# A minibinder against a Sporolactobacillaceae acyl-CoA thioesterase

A phenylalanine on one of the target's helices marked this site, with a β-strand on one side and a pair of asparagines nearby. The target was an acyl-CoA thioesterase from Sporolactobacillaceae, and the binder was a 69-residue miniprotein with one strand and two helices. Nobody measured binding here: every structure and outcome came from computational prediction.

Target sequence: MSSLTTVQVRFSETDAIGHVNNVSYFIYLEQARVDFIKSLQADREHPDLFLAVVSMTCDFIRQAFFDQVLIIETTVTDIGGKSFTLKHTMKEKQTDDTIAVGQSVVVLLDREKNKAVPLNAGWKEKLRCHQE

Starting binder: HPPPFPPFRMSIRVRAFGPGSRRELLRAALEEMERQFRRARRAGGEESAPFIRYLRREMDAARRALAAA

The predicted pose of the binder on its target:
Amino acid sequence: MSSLTTVQVRFSETDAIGHVNNVSYFIYLEQARVDFIKSLQADREHPDLFLAVVSMTCDFIRQAFFDQVLIIETTVTDIGGKSFTLKHTMKEKQTDDTIAVGQSVVVLLDREKNKAVPLNAGWKEKLRCHQE
Amino acid sequence: HPPPFPPFRMSIRVRAFGPGSRRELLRAALEEMERQFRRARRAGGEESAPFIRYLRREMDAARRALAAA
Repeated sequence: MSSLTTVQVRFSETDAIGHVNNVSYFIYLEQARVDFIKSLQADREHPDLFLAVVSMTCDFIRQAFFDQVLIIETTVTDIGGKSFTLKHTMKEKQTDDTIAVGQSVVVLLDREKNKAVPLNAGWKEKLRCHQE
Repeated sequence: HPPPFPPFRMSIRVRAFGPGSRRELLRAALEEMERQFRRARRAGGEESAPFIRYLRREMDAARRALAAA
């Protein structure tokens, strides 16, 4: 089961001729990551544990323009001991053209100890449900 | 027709969670573009000029976004 995020490109996210600035792509990927994390129902976990992104990539394939609608599909591509990797596939809704492909590496962090902690079996089970 | 979007990858390292993560993302993206800009300038040549111009515009946009964040 994949997570879907819908973004309508606003003028403020573009340059003067309507092209989406590449930094805006990272903001869209942030929204997709947030949507995915919400779908995991992780809020019932220990209050000192939270998910943090530690690295991202973005392959810029096509330009996006003002007034387009982008659909971002988020899937799990890797499950490690303390981390997991998300793949974000961003497409233009009307044409189905691939706009960008991103990755997010996410860790489970203990806020009090400021360090990554192992993903337990419950976490891994939830992540496998969204795995490619 | 607008100029072709140059295919390229950005890789950033962040610690982005909670309030302030947007500023960290923007700063990391700007730093990565600055690194790629310097690399393209050192390589030189006519084939690098369109990418160098593209990165200049995008770095300016990132700086504006940081100032507004």

The binder's strand paired with the target's along V54 to F60, its first helix covered target V23, F26 and E30, and its second reached target N21 and N22. Each candidate made a few swaps in the incumbent, the best binder so far, and was compared with it.

## The rim of the site

The first candidate, F17Y with L25F, was predicted to bind more weakly than the start. Binder F17, in the loop after the strand, had rested against target F50, whereas tyrosine only grazed L51 and A52. On the first helix, F25 kept leucine's contact with target E30 and added M56. The lost aromatic pairing may have outweighed that gain.

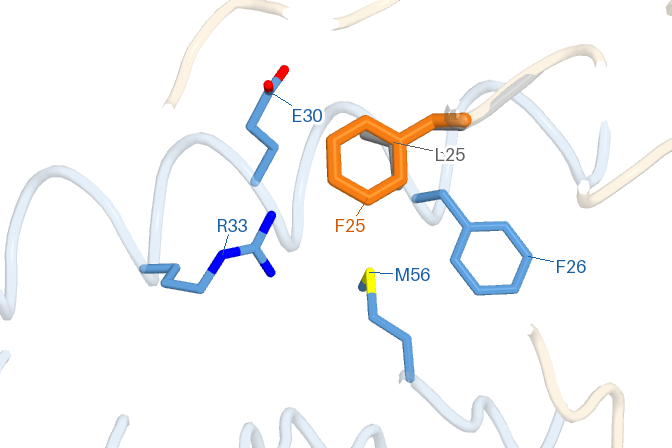
L25F near target F26, E30 and M56, with the old side chain gray, the new one orange and target residues blue. Dashes in these pictures mark polar contacts in a single prediction; a bond that most other predictions lack is treated as absent in the text.

With F5V, R15E and R22K, the modelled interaction weakened. In the binder's opening loop, F5 had spread across target F60 to Q63, but the smaller valine reached only Q63. Binder K22 still lay against target I27, without arginine's salt bridge to E30. Position 15 skimmed target V53 with either charge, so the other two swaps seemed likelier causes.

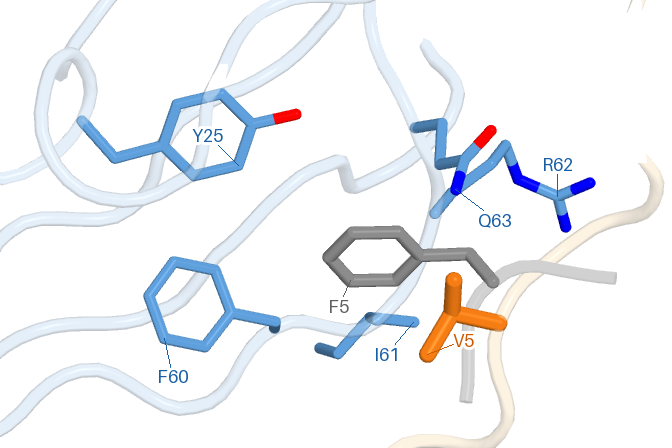
F5V beside target F60, I61, R62 and Q63.

## The paired strands and their neighbors

R9W, I12F and A61S together were predicted to bind far more weakly, and the binder could no longer be placed reliably. Its R9 had formed a salt bridge with target D59, I12 had fitted against F26 and M56, and A61 had touched N21. Tryptophan could not supply the charge, and a rigid ring at 12 may have crowded the strand pairing.

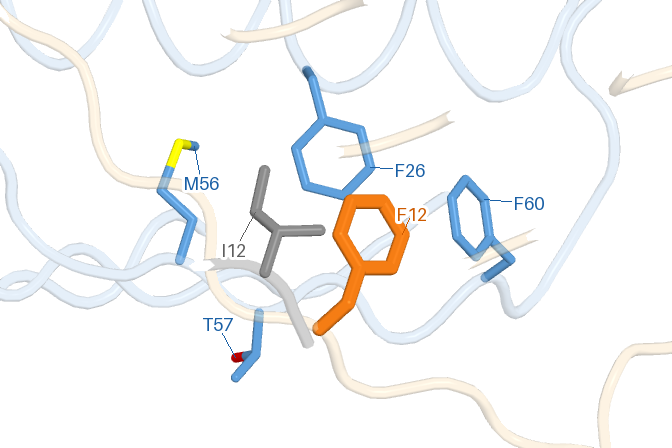
I12F, with the variant laid onto the earlier pose, near target F26, M56 and F60.

For A16M with A61V, the modelled interaction grew stronger. Binder M16 retained alanine's backbone hydrogen bond to target V53 and added side-chain contact with it, while V61 on the second helix stayed against target N21. Binder L25 also moved from target E30 to F26. Covering more nonpolar surface plausibly helped, and both swaps entered the incumbent.

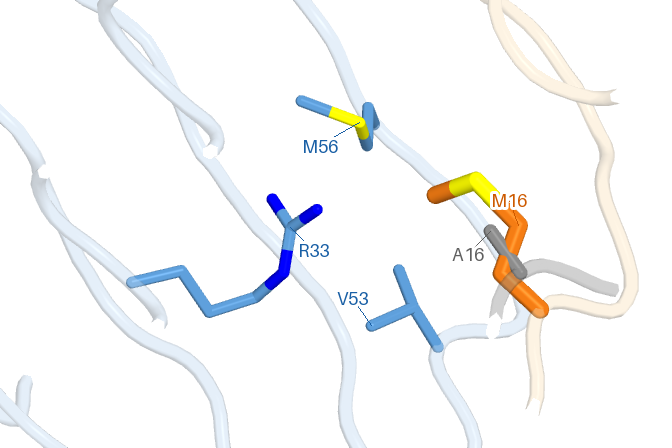
A16M near target V53 and M56.

The candidate with F8L and I12N was predicted to bind much more weakly, leaving no trustworthy arrangement to inspect. Binder F8 had lain against target F60, and I12 against F26 and M56, each also making a backbone hydrogen bond. Leucine offered less surface, and asparagine's polar amide probably suited that greasy patch poorly.

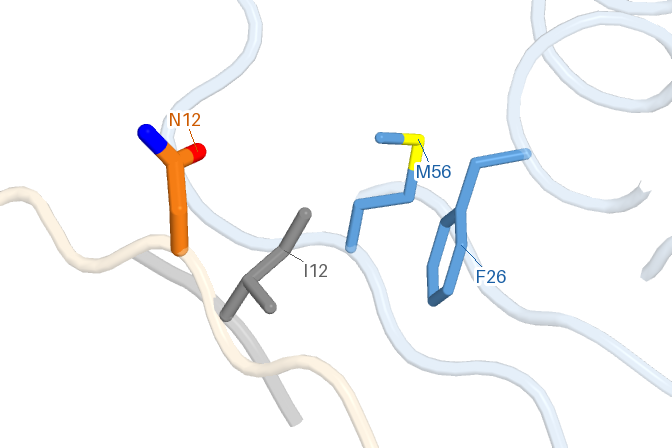
I12N beside target F26 and M56.

V14L with M33Q was predicted to bind more tightly. On the strand, binder L14 preserved valine's contacts with target V53 and V54 and its backbone hydrogen bond. On the first helix, Q33 hydrogen-bonded to target N22, which methionine had merely touched; pairing two amides may have suited this polar spot. Binder M16 meanwhile traded target V53 for V54. Both swaps were kept.

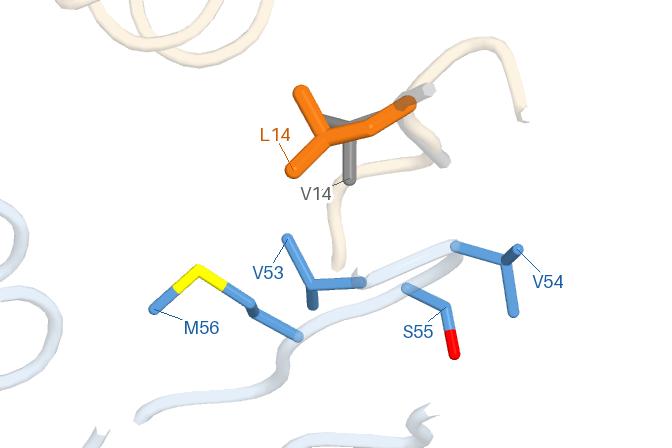
V14L alongside target V53, V54 and M56.

M10V and R13W made the modelled interaction far weaker, with no dependable placement of the binder. Its M10 had reached target N22, F26 and F60 while bonding to the backbone of C58, a span that short valine could hardly match. Binder R13 had only brushed target V54 and S55, although a bulky tryptophan there might also have interfered.

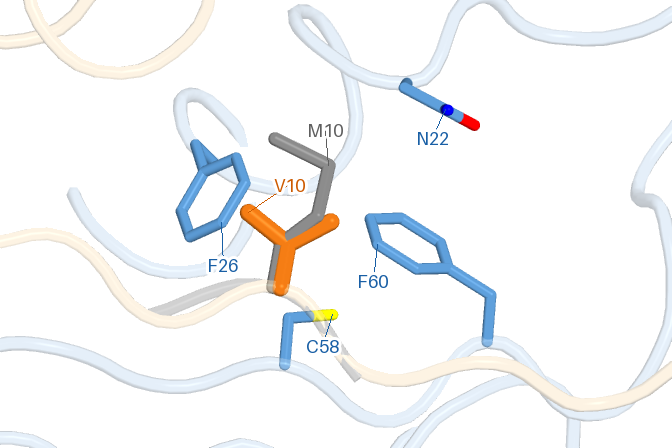
M10V among target N22, F26, C58 and F60.

## The second helix and the flanking loops

Y54Q and A62P, both on the second helix, were predicted to weaken binding greatly. Binder Y54 had hydrogen-bonded to target N22, whereas glutamine only grazed Q63. Binder P62 came closer to target V23 than alanine had, but proline lacks the backbone NH that a helix needs and may have distorted it. Binder M10 lost its contact with target N22 as well.

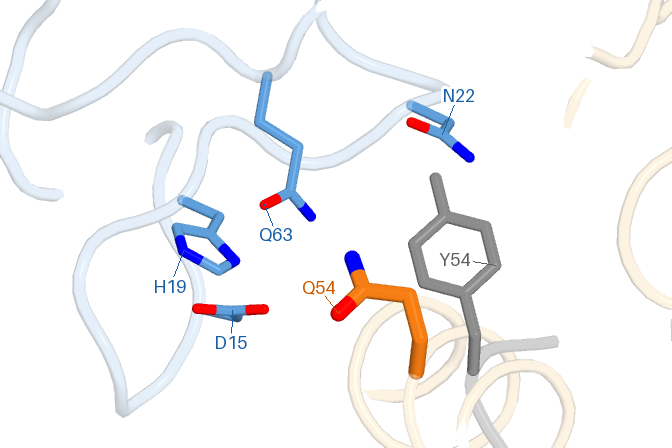
Y54Q near target H19, N22 and Q63.

L14V with M16A, restoring two starting residues, was predicted to bind more weakly. Binder V14 kept its backbone bond to target V54 but lost leucine's packing with V53 and V54. Alanine gave up methionine's contacts with target V54 and L109, and binder F17 left target N114 and K115. This suggested that the larger side chains helped as a pair, without showing which mattered more.

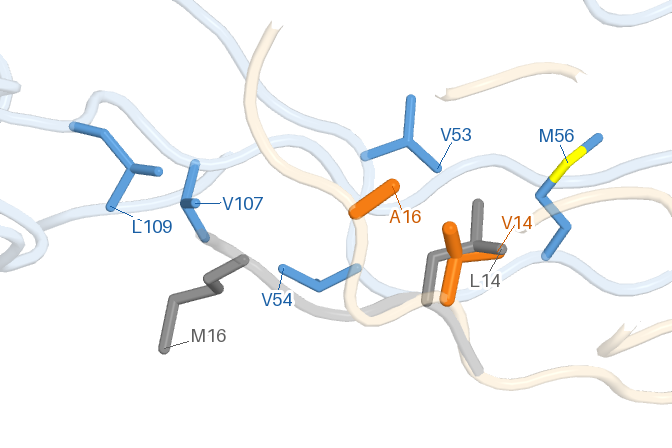
L14V and M16A near target V53, V54 and L109.

Under P7M and F8K, the modelled interaction became much weaker. Binder P7 and F8 had covered target I61 and F60, but neither replacement found a lasting partner. The binder settled differently, with its M10 taking over the backbone bond to target F60 and its R9 losing the salt bridge to D59. Charged lysine was probably a poor substitute for the ring that had anchored this end.

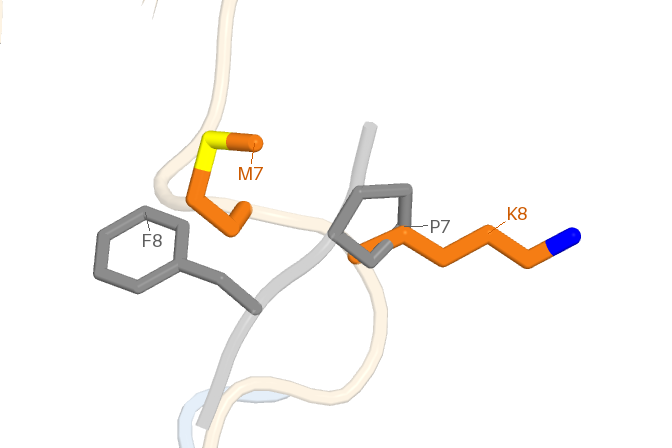
F8K and P7M, with the old binder laid onto the new pose and no target residue near enough to draw.

H1V, P3M and Q33D were together predicted to bind far more weakly. Binder position 1 exchanged contact with target F65 for a backbone bond to Q63, and M3 added F60 to proline's contact with Q63. Binder D33 still hydrogen-bonded to target N22, but Y54 no longer did. That loss may have contributed, though the contacts did not explain so large a drop.

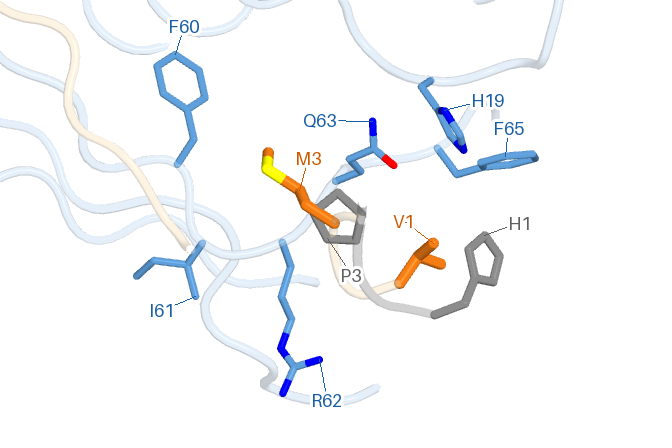
P3M and H1V near target F60, Q63 and F65.

S11N with R15P left predicted binding essentially unchanged, and the incumbent stayed. Binder position 11 only skimmed target M56 and T57 as either serine or asparagine, and position 15 had no consistent partner before or after. Both apparently contributed little through their side chains.

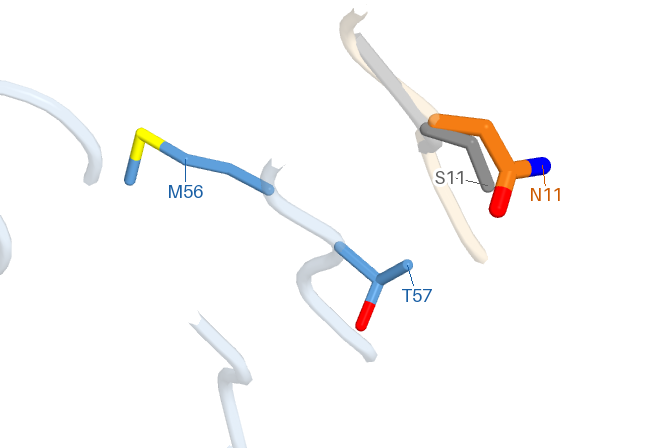
S11N beside target M56 and T57.

## The helical face and the adjoining strand

L26F and V61F also left the modelled interaction about level, and neither was adopted. The binder's new F26 added target I27 to leucine's contact with V23, while its F61 reached V23 as well as N21. There was evidently room for rings, but the extra contact brought no net predicted gain.

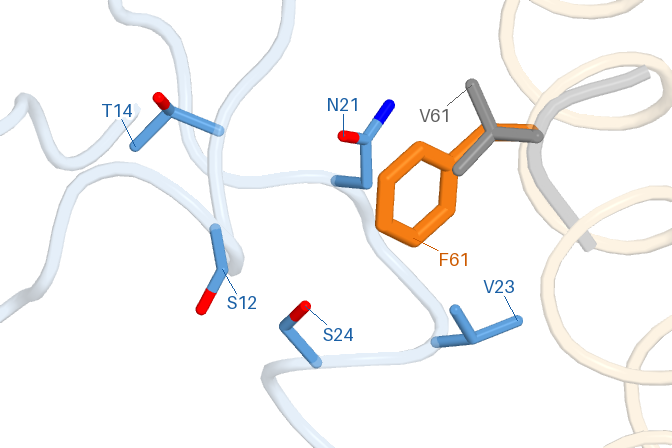
V61F near target N21, V23 and S24.

F8Y with L25T was predicted to bind much more weakly. Binder Y8 kept both interactions with target F60 and gained a hydrogen bond to N22, while binder Q33 lost its own bond to N22. Binder T25 touched target F26 and I27 rather than F26 and E30, and the salt bridge from binder R22 to E30 disappeared. The hydroxyl may have disturbed the bonding around N22, or threonine, a poor helix former, may have unsettled the first helix.

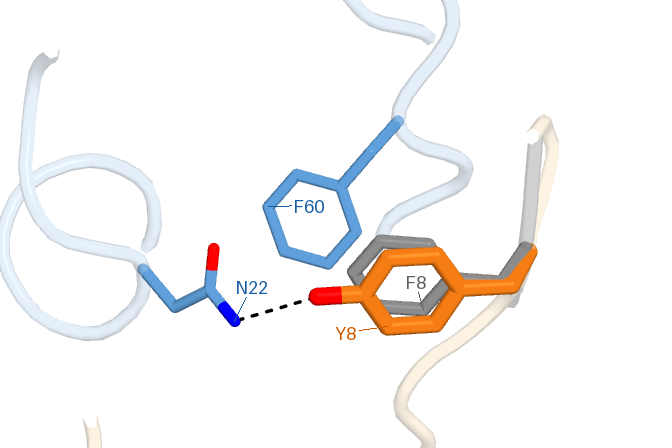
F8Y beside target N22 and F60.

With S11T, A29I and I52A, the modelled interaction got stronger. On the first helix, binder I29 covered both V23 and F26 of the target, where alanine had reached only F26, although binder L25 lost its contact with F26. Binder T11 lightly touched target S55 to T57, and position 52 stayed clear of the target. Fuller hydrophobic packing at 29 was a plausible but unisolated cause, and all three swaps were carried forward.

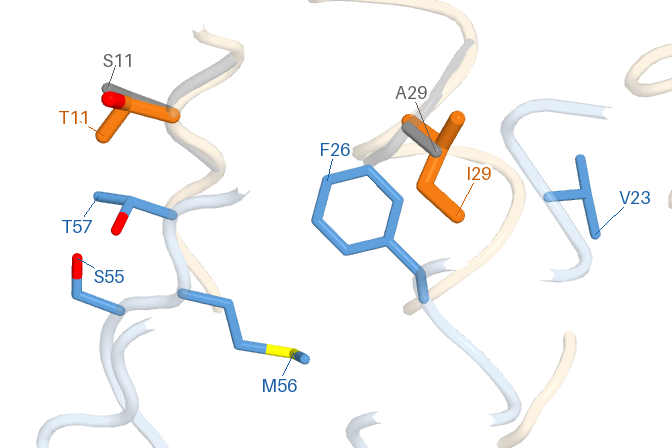
A29I and S11T near target V23, F26, M56 and T57.

P7G with I12L was predicted to bind about as tightly as the incumbent, which remained in place. Glycine gave up binder P7's contact with target I61. Binder L12 kept isoleucine's interactions with target F26 and M56 and added a backbone hydrogen bond to S55. Since phenylalanine and asparagine had both appeared in much poorer candidates, this position seemed to prefer a medium-sized aliphatic residue.

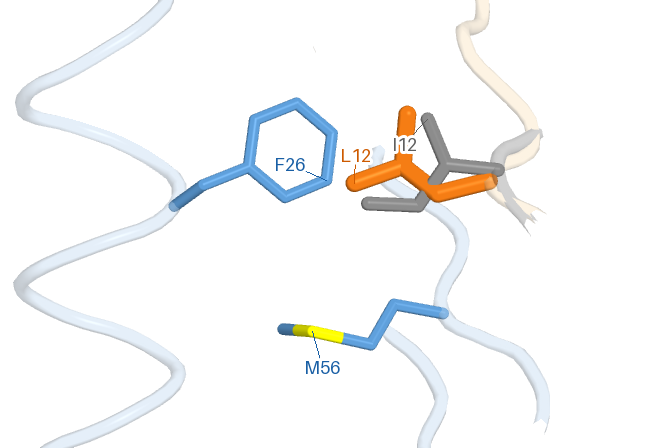
I12L against target F26 and M56.

## Polar contacts and the end of the strand

M16R and E58F made the modelled interaction far weaker. Binder R16 abandoned methionine's contacts with target V54 and L109, a nonpolar patch unlikely to welcome charge. On the second helix, F58 touched target D15 and H19 to N21, but could not make glutamate's hydrogen bond to the N22 backbone. Binder F17 also lost target N114 and K115, and binder V61 lost N21.

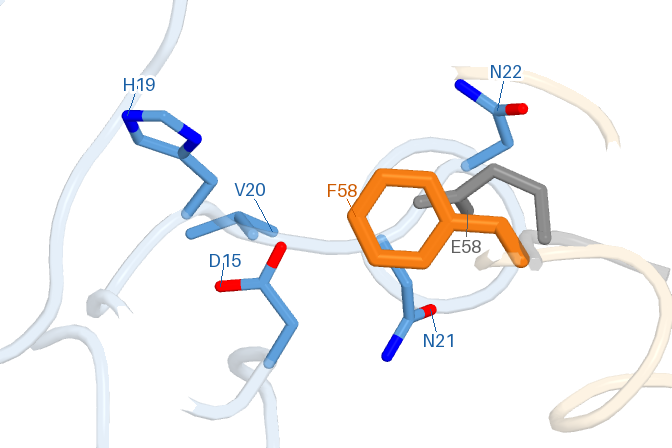
E58F among target D15, H19, V20, N21 and N22.

The candidate carrying R13Q, Q33G and L55F was predicted to bind more weakly. Binder R13 had by then formed a hydrogen bond to target S55, which the shorter glutamine only brushed. Glycine removed binder Q33's bond to target N22, while position 55 remained at the fringe of N22. The two lost side-chain bonds, and perhaps glycine's loosening of the helix, could account for the decline.

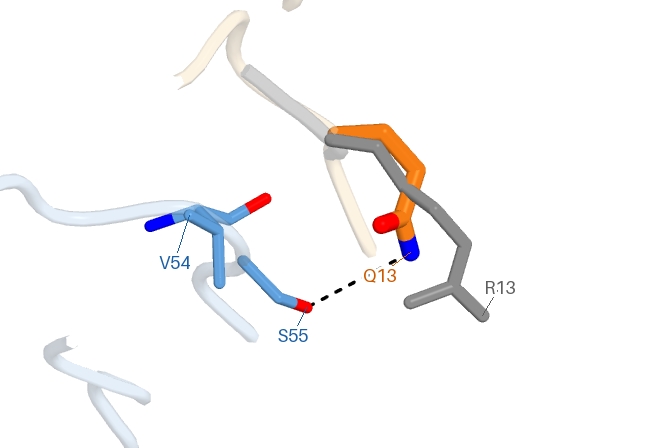
R13Q beside target V54 and S55.

## What the target asked of a binder

The best design overall was the incumbent formed by S11T, A29I and I52A, which also carried V14L, A16M, M33Q and A61V. It was predicted to bind far more tightly than the start, with a confidently modelled interface.

Final binder: HPPPFPPFRMTIRLRMFGPGSRRELLRAILEEQERQFRRARRAGGEESAPFARYLRREMDVARRALAAA

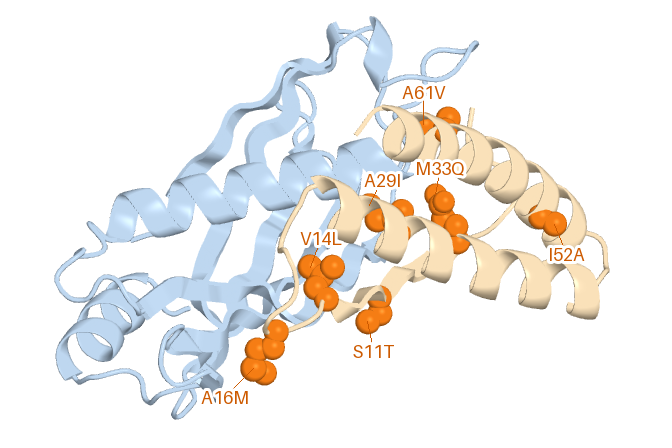
The final complex, with the target pale blue, the binder pale orange and side chains that differ from the start as orange spheres.

Swaps always came in groups, so preferences at single positions remained inferences. The predictions favored a binder strand paired with target V54 to F60 and lined with nonpolar side chains: phenylalanine at 8 against target F60, long methionine at 10 reaching F26 and F60, and isoleucine or leucine at 12 against F26 and M56. Beyond these, they favored binder L14 and M16 over target V53, V54 and L109, with F17 beside them, and binder I29 over target V23 and F26.

Around this core, the predictions favored specific polar partners: binder R9 and R22 for target D59 and E30, binder R13 for target S55, and binder Q33, Y54 and E58 for target N22. Binder positions 11, 15, 26 and 61 tolerated some variety. The changes to avoid, judging by the poorer candidates, were positive charge at binder 8 or 16, a polar or aromatic residue at 12, a short one at 10, proline within the second helix, and anything that cost the salt bridges or the hydrogen bonds to target N22.